# Side-chain changes in a minibinder against a Myxococcales carrier domain

The starting design was a 74-residue minibinder that laid two helices against a carrier domain-containing protein from a Myxococcales bacterium. All structures and outcomes here were computed, and nothing was measured.

Target sequence: MPLKTGGGSSPERLAEIHSDLVMILRDHCELPGDWAPSTRLQADLGLDSMGLLNFALEVENHFQVFLNEPPDQPPETLREVAELVAQALDSLA

Starting binder: NISEKEKEKIKKEIIDMAYETRREIRNEQKELMIKIEEGEEEEKEEAKELIKLLRELLRELFKAFKKILEILDQ

Here is the predicted structure of the unmutated complex.
Amino acid sequence: MPLKTGGGSSPERLAEIHSDLVMILRDHCELPGDWAPSTRLQADLGLDSMGLLNFALEVENHFQVFLNEPPDQPPETLREVAELVAQALDSLA
Amino acid sequence: NISEKEKEKIKKEIIDMAYETRREIRNEQKELMIKIEEGEEEEKEEAKELIKLLRELLRELFKAFKKILEILDQ
């Protein structure tokens, strides 16, 4: 069995997804900025409950996926959202 | 005039409604995909269009929920 690197998609794919997340924040959430992958959705971006739902909706619409965020471990950062998007894209046939 | 305590209760109910509406619409989209998966190519394309329309419906519903919450914050 080949050794596996850490979890998640390739760094290039995750960077591309992250770039799209930043555009979604600017274009659909009124949060322009050069947000790093470590940016926290609530603590840094200030998203409340409705803001988080709206962001999730716009992400799902942009990538044409259903995000399967676990209720006991919701994503905290943009990196974690990008990882969820990558997982959802991998599940498409 | 609605009391501040009543406003907070209504805000919580609206947020709960947004979570439930998202869940219900996602379930309908998934069920539609499963039900039409065995259909002809035209039926598959129709299902994809309905799923897109349901995404837009949810967007409009969230805009309405947000307006209600904004009014309650005034």

The binder covered a helical stretch of the target and the loop after it. On binder helix 1, Ile15, Ala18 and Tyr19 rested against target Ser49, Met50 and Leu53, respectively. Arg22 formed salt bridges with target Glu60 and Glu69, Arg26 hydrogen-bonded to the backbone of target Leu67, and Gln29 and Lys30 leaned on target Phe66.

On binder helix 2, Arg55 hydrogen-bonded to the backbone of target Glu60 and Val65. Leu58 and Arg59 touched target Leu57, with Arg59 also pairing with target Glu58. Phe62 spanned target Met50, Leu53 and Leu57, while Phe65 and Leu69 gathered around that same methionine.

Each variant was built on the running best and compared with it. Changes always refer to binder residues.

## Arg59His

Arg59His was predicted to be severely damaging. On helix 2, the arginine had lain against target Leu57 and formed a salt bridge with target Glu58. Histidine is shorter and mostly uncharged at neutral pH, so it probably could not fill that role. The variant could not be placed reliably on the target, which left its contacts unknown.

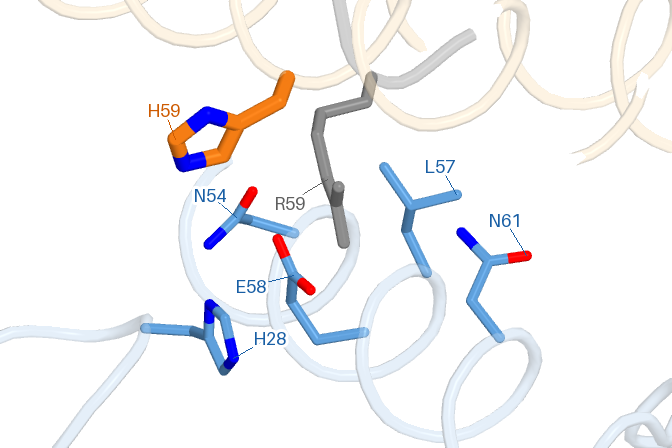
Arg59His near target Leu57 and Glu58, with the old side chain in gray, the new one in orange and target residues in blue. Dashes in these pictures mark polar contacts in a single prediction; the discussion ignores those that don't recur across predictions.

## Glu56Gln

Glu56Gln was predicted to be tolerated, with no clear gain. Neither side chain at this helix 2 position kept a lasting contact with the target, so removing the charge apparently mattered little. The starting design remained the running best.

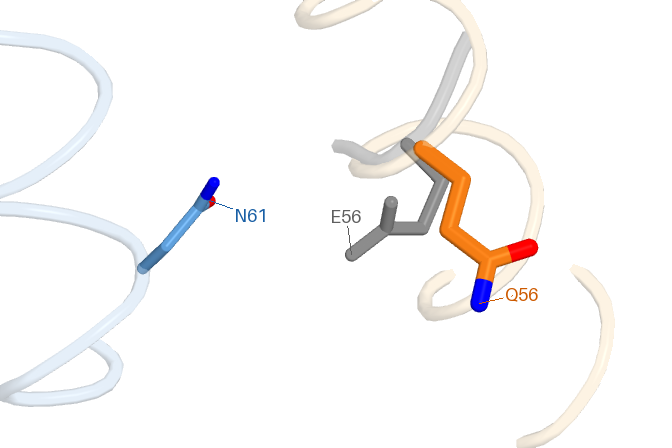
Glu56Gln, shown with target Asn61.

## Arg26Ile + Phe65Leu

Predicted binding was weaker with Arg26Ile + Phe65Leu. Isoleucine has no side-chain donor, and the hydrogen bond from helix 1 to the backbone of target Leu67 disappeared. On helix 2, the smaller leucine only grazed target Met50. Binder Met33 picked up target Phe66, while binder Arg59 came off target Leu57. Either change could have caused the decline.

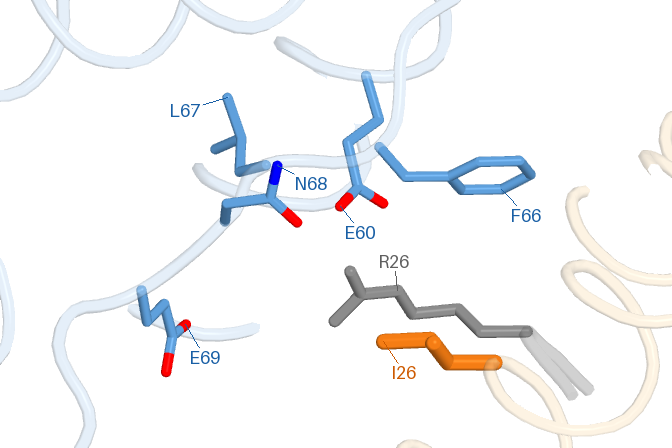
Arg26Ile beside target Glu60 and the loop from Phe66 to Glu69.

## Arg22Gln

Arg22Gln ranked about level with the running best and was not kept. The salt bridges from helix 1 to target Glu60 and Glu69 gave way to contact with target Leu53, and binder Arg55 lost its bond to the Glu60 backbone. However, binder Arg26 now paired with Glu69, and binder Met33 reached target Phe66. A neighboring arginine taking over an acidic partner may explain why the loss cost so little.

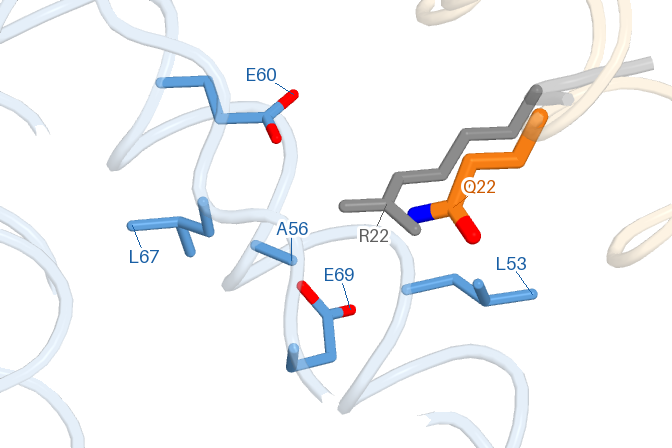
Arg22Gln among target Leu53, Glu60 and Glu69.

## Gln29Phe

Gln29Phe was predicted to impair binding. Both side chains touched target Phe66 from helix 1, and the only contact lost was between binder Arg59 and target Leu57. Pairing aromatic rings can be favorable, but a rigid ring may have fitted this spot poorly. The contacts alone did not explain the result.

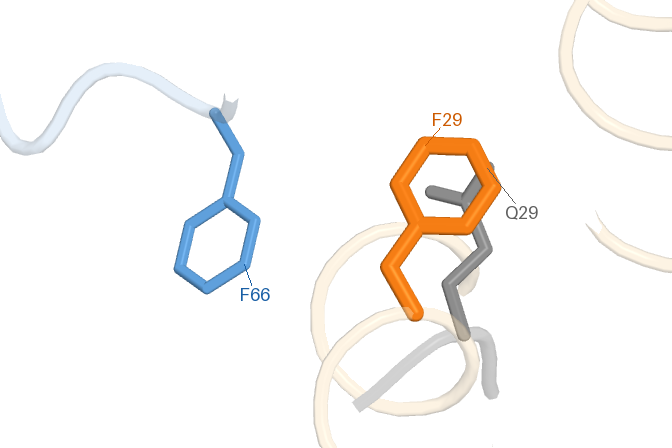
Gln29Phe next to target Phe66.

## Phe62Met

The Phe62Met variant ranked lower. From helix 2, methionine still reached target Leu53 and Leu57, but it missed target Met50. Both side chains are hydrophobic, which suggests that the broad, flat ring covered this patch better than a narrow, flexible chain could.

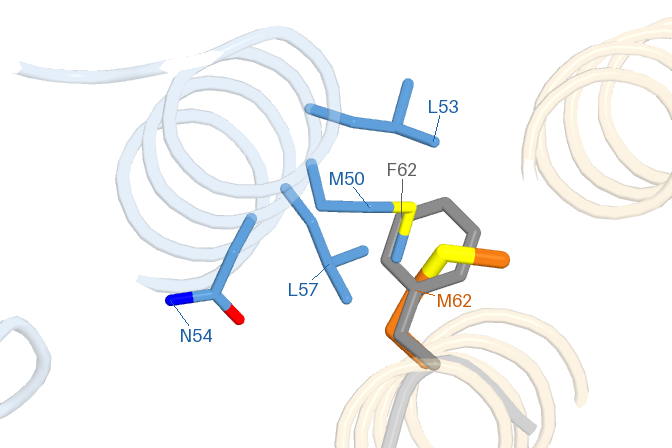
Phe62Met facing target Met50, Leu53, Asn54 and Leu57.

## Tyr19Glu + Arg22Tyr

Together, Tyr19Glu + Arg22Tyr left predicted binding essentially unchanged, and neither was carried forward. On helix 1, Glu19 still touched target Leu53. Tyr22 gave up the arginine's salt bridges but lay against target Leu53, Leu57 and Glu60, hydrogen-bonding to the last. Elsewhere, binder Met33 gained target Phe66 and binder Arg59 left target Leu57. The new ring's packing may have offset the lost charge pairing.

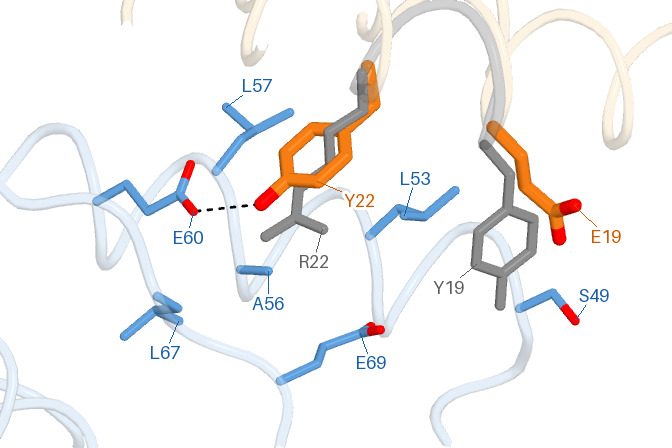
Tyr19Glu + Arg22Tyr near target Leu53, Leu57, Glu60 and Glu69.

## Arg59Gln

Arg59Gln was predicted to be damaging. Glutamine preserved the contact with target Leu57 but could not form the salt bridge with target Glu58, and a new contact between binder Met33 and target Phe66 did not make up the difference. Taken with the histidine variant, this pointed to the positive charge as the useful feature of Arg59.

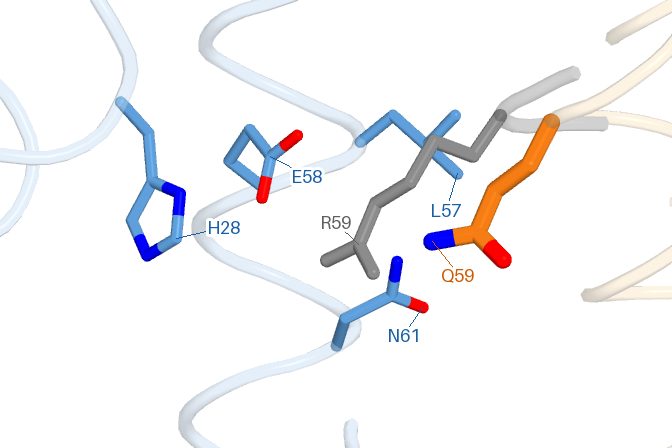
Arg59Gln beside target Leu57 and Glu58.

## Glu56Asn + Leu69Glu

With Glu56Asn + Leu69Glu, the design ranked lower. Position 56 again had no lasting partner. Farther along helix 2, the new glutamate still touched target Met50 but brought a negative charge close to target Asp48. Binder Ile15 gained Met50, and binder Arg59 lost target Leu57. Repulsion between the acids was a plausible cause, although Leu69Glu was never tried alone.

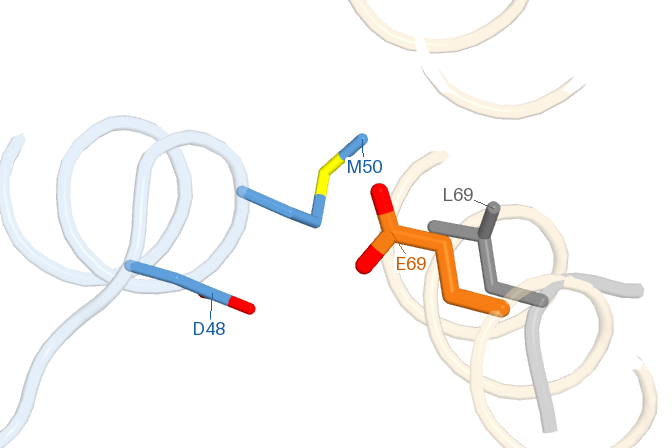
Leu69Glu near target Asp48 and Met50.

## Phe62Trp + Phe65Leu

Predicted binding was far weaker with Phe62Trp + Phe65Leu. Both original helix 2 rings had rested on target Met50, with Phe62 also covering target Leu53 and Leu57. No trustworthy binding arrangement emerged for the variant. Tryptophan may have crowded the patch while leucine underfilled its edge, but the effects could not be separated.

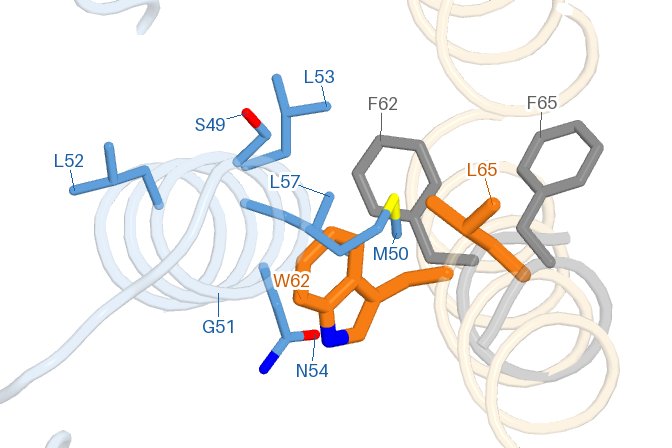
Phe62Trp + Phe65Leu laid onto the earlier design's pose, near target Met50, Leu53 and Leu57.

## Leu58Ala

Leu58Ala was predicted to impair binding sharply. The leucine on helix 2 had sat against target Leu57, and with alanine there the position of the binder became uncertain. Cutting the side chain to a methyl group probably removed hydrophobic bulk that seated the helix on the target.

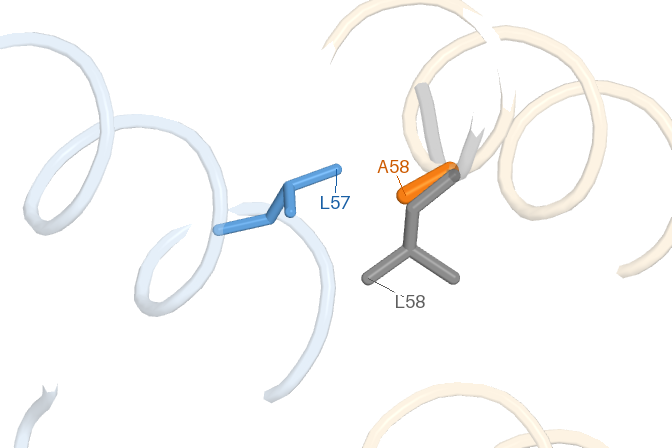
Leu58Ala opposite target Leu57.

## Leu58Tyr

Leu58Tyr was predicted to be tolerated, but offered no clear advantage and was not adopted. Tyrosine kept the contact with target Leu57, although binder Arg59 lost it. Binder Ile15 gained target Met50, and binder Tyr19 settled against target Ser49 and hydrogen-bonded to its backbone. Position 58 thus seemed to accept extra bulk much more readily than a loss of it.

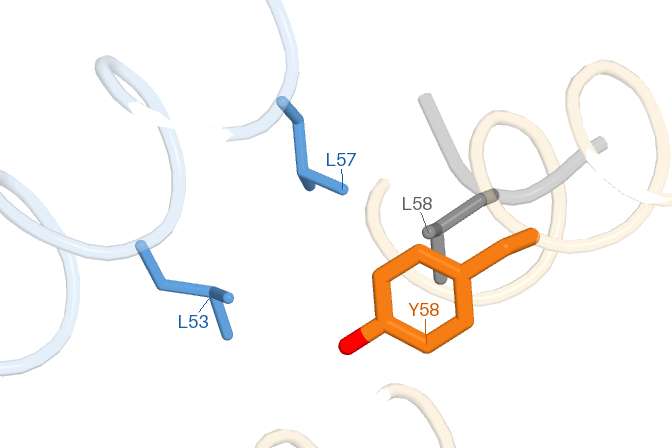
Leu58Tyr with target Leu53 and Leu57.

## Ile15Thr

Ile15Thr ranked below the running best. Isoleucine on helix 1 had rested on target Ser49, which the smaller, more polar threonine hardly reached. Binder Arg59 also slipped off target Leu57. A hydroxyl might seem a good match for serine, but nonpolar bulk appeared more useful here.

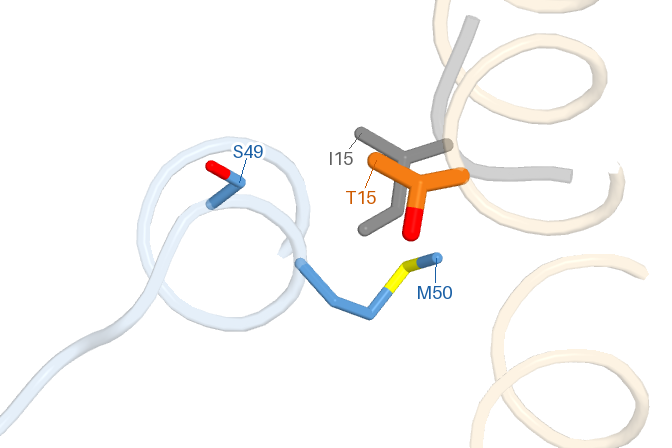
Ile15Thr near target Ser49 and Met50.

## Gln29Met

Gln29Met was predicted to be advantageous and became the running best. Like glutamine, methionine touched target Phe66. Binder Arg26 now also lay against target Glu60, and binder Lys66 against target Asn54. Methionine is nonpolar yet flexible, so it may have fitted against the target's ring better than either polar glutamine or rigid phenylalanine.

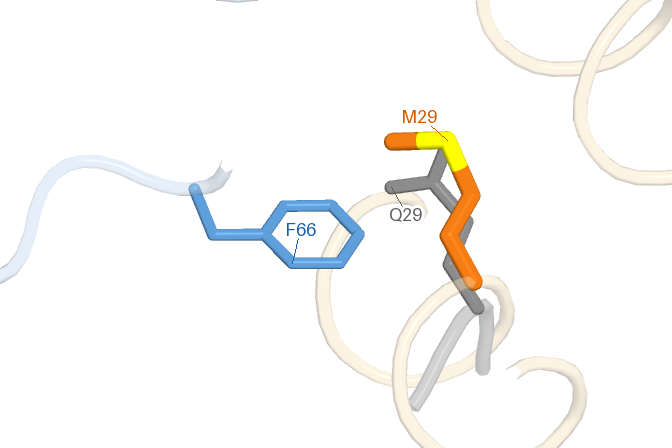
Gln29Met next to target Phe66.

## Leu58His + Phe62Asn

Added to the Met29 design, Leu58His + Phe62Asn ranked far lower. The binder shifted on the target. His58 left target Leu57 for Glu60 and Phe66, hydrogen-bonding to Glu60. Asn62 kept Leu57 and hydrogen-bonded to target Glu60 and Asn61, but lost Met50, Leu53 and Asn54.

On helix 1, Ala18 moved from target Met50 to Leu53, and Arg26 lost a salt bridge it had by then formed with target Glu60. The new hydrogen bonds apparently could not replace the hydrophobic packing of helix 2.

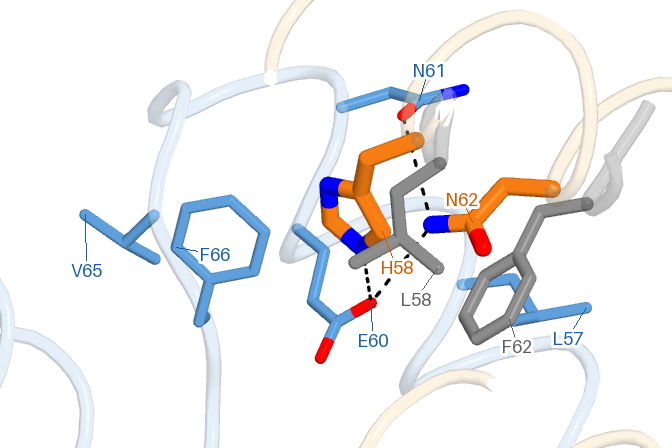
Leu58His + Phe62Asn near target Leu57, Glu60, Asn61 and Phe66, with the old binder laid onto the new pose.

## Arg26Lys + Met33Gln

Arg26Lys + Met33Gln was predicted to improve binding, and both changes joined Met29 in the running best. On helix 1, lysine preserved the salt bridge with target Glu60 and the hydrogen bond to the target Leu67 backbone, while adding contact with target Phe66. Gln33 also settled on Phe66, which Met33 had only brushed. Binder Lys66 lost target Asn54.

Fuller enclosure of Phe66 with the polar bonds intact may explain the gain, though neither change could be credited alone.

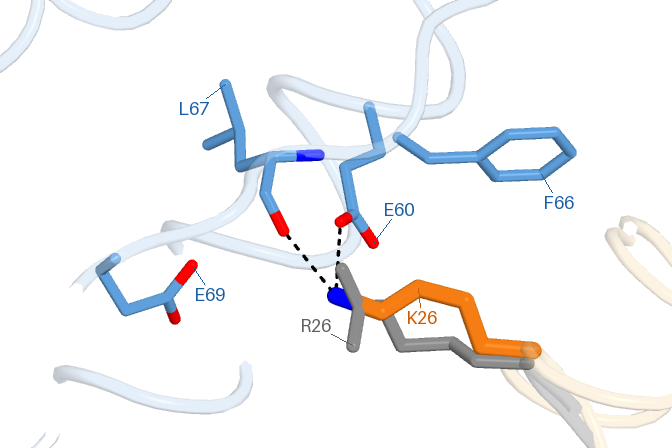
Arg26Lys among target Glu60, Phe66, Leu67 and Glu69.

## Ile15Leu + Phe62Ile

Ile15Leu + Phe62Ile led to weaker predicted binding. On helix 1, Leu15 kept target Ser49 and added Met50. On helix 2, Ile62 held target Leu53, Asn54 and Leu57 but lost Met50. Binder Arg22 and Lys66 gained target Leu53 and Asn54, respectively. The gap at position 62 resembled the one left by Phe62Met, making it the likelier cause, though Ile15Leu may have contributed.

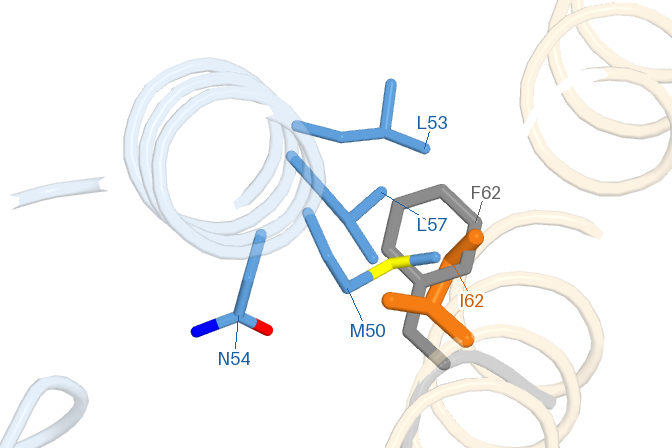
Phe62Ile facing target Met50, Leu53, Asn54 and Leu57.

## The final design

The best design overall carried Arg26Lys + Gln29Met + Met33Gln, all on helix 1 beside target Phe66. It ranked far higher than the start, and its interface was predicted with confidence.

Final binder: NISEKEKEKIKKEIIDMAYETRREIKNEMKELQIKIEEGEEEEKEEAKELIKLLRELLRELFKAFKKILEILDQ

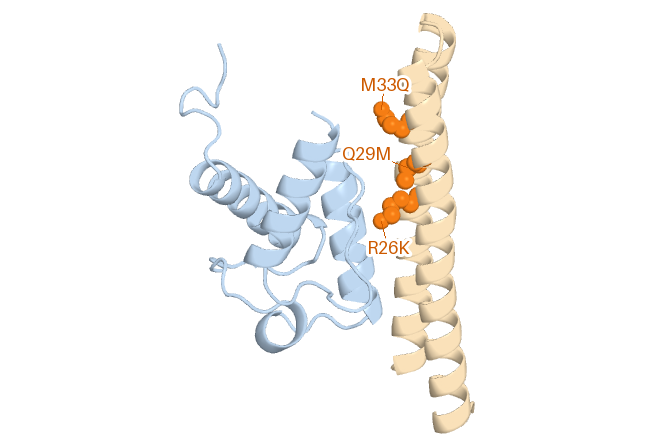
The whole final complex, with the target in pale blue, the binder in pale orange and the side chains that differ from the start as orange spheres.

## What this target wants from a binder

The predictions favored hydrophobic cover over target Met50, Leu53 and Leu57. At binder position 62 that meant phenylalanine, since every variant replacing it ranked lower. Position 58 needed bulk, from leucine or tyrosine, and position 15 did better with isoleucine than threonine against target Ser49. Keeping binder Phe65 and Leu69 around Met50 also looked preferable, though they were changed only in pairs with other positions.

Around target Phe66, the predictions favored long, flexible binder side chains: methionine at 29, along with Lys30 and the combination of Lys26 and Gln33. The polar anchors were binder Arg59 to target Glu58, and a basic residue at binder position 26 reaching target Glu60 and the Leu67 backbone. Binder Arg55 also gripped the target backbone but was never varied, while positions 22 and 56 were more forgiving.

The predictions argued against removing the charge at binder position 59, shrinking 58, placing phenylalanine at 29 or trading the hydrophobic center for polar groups. More tentatively, they disfavored an acidic side chain near target Asp48.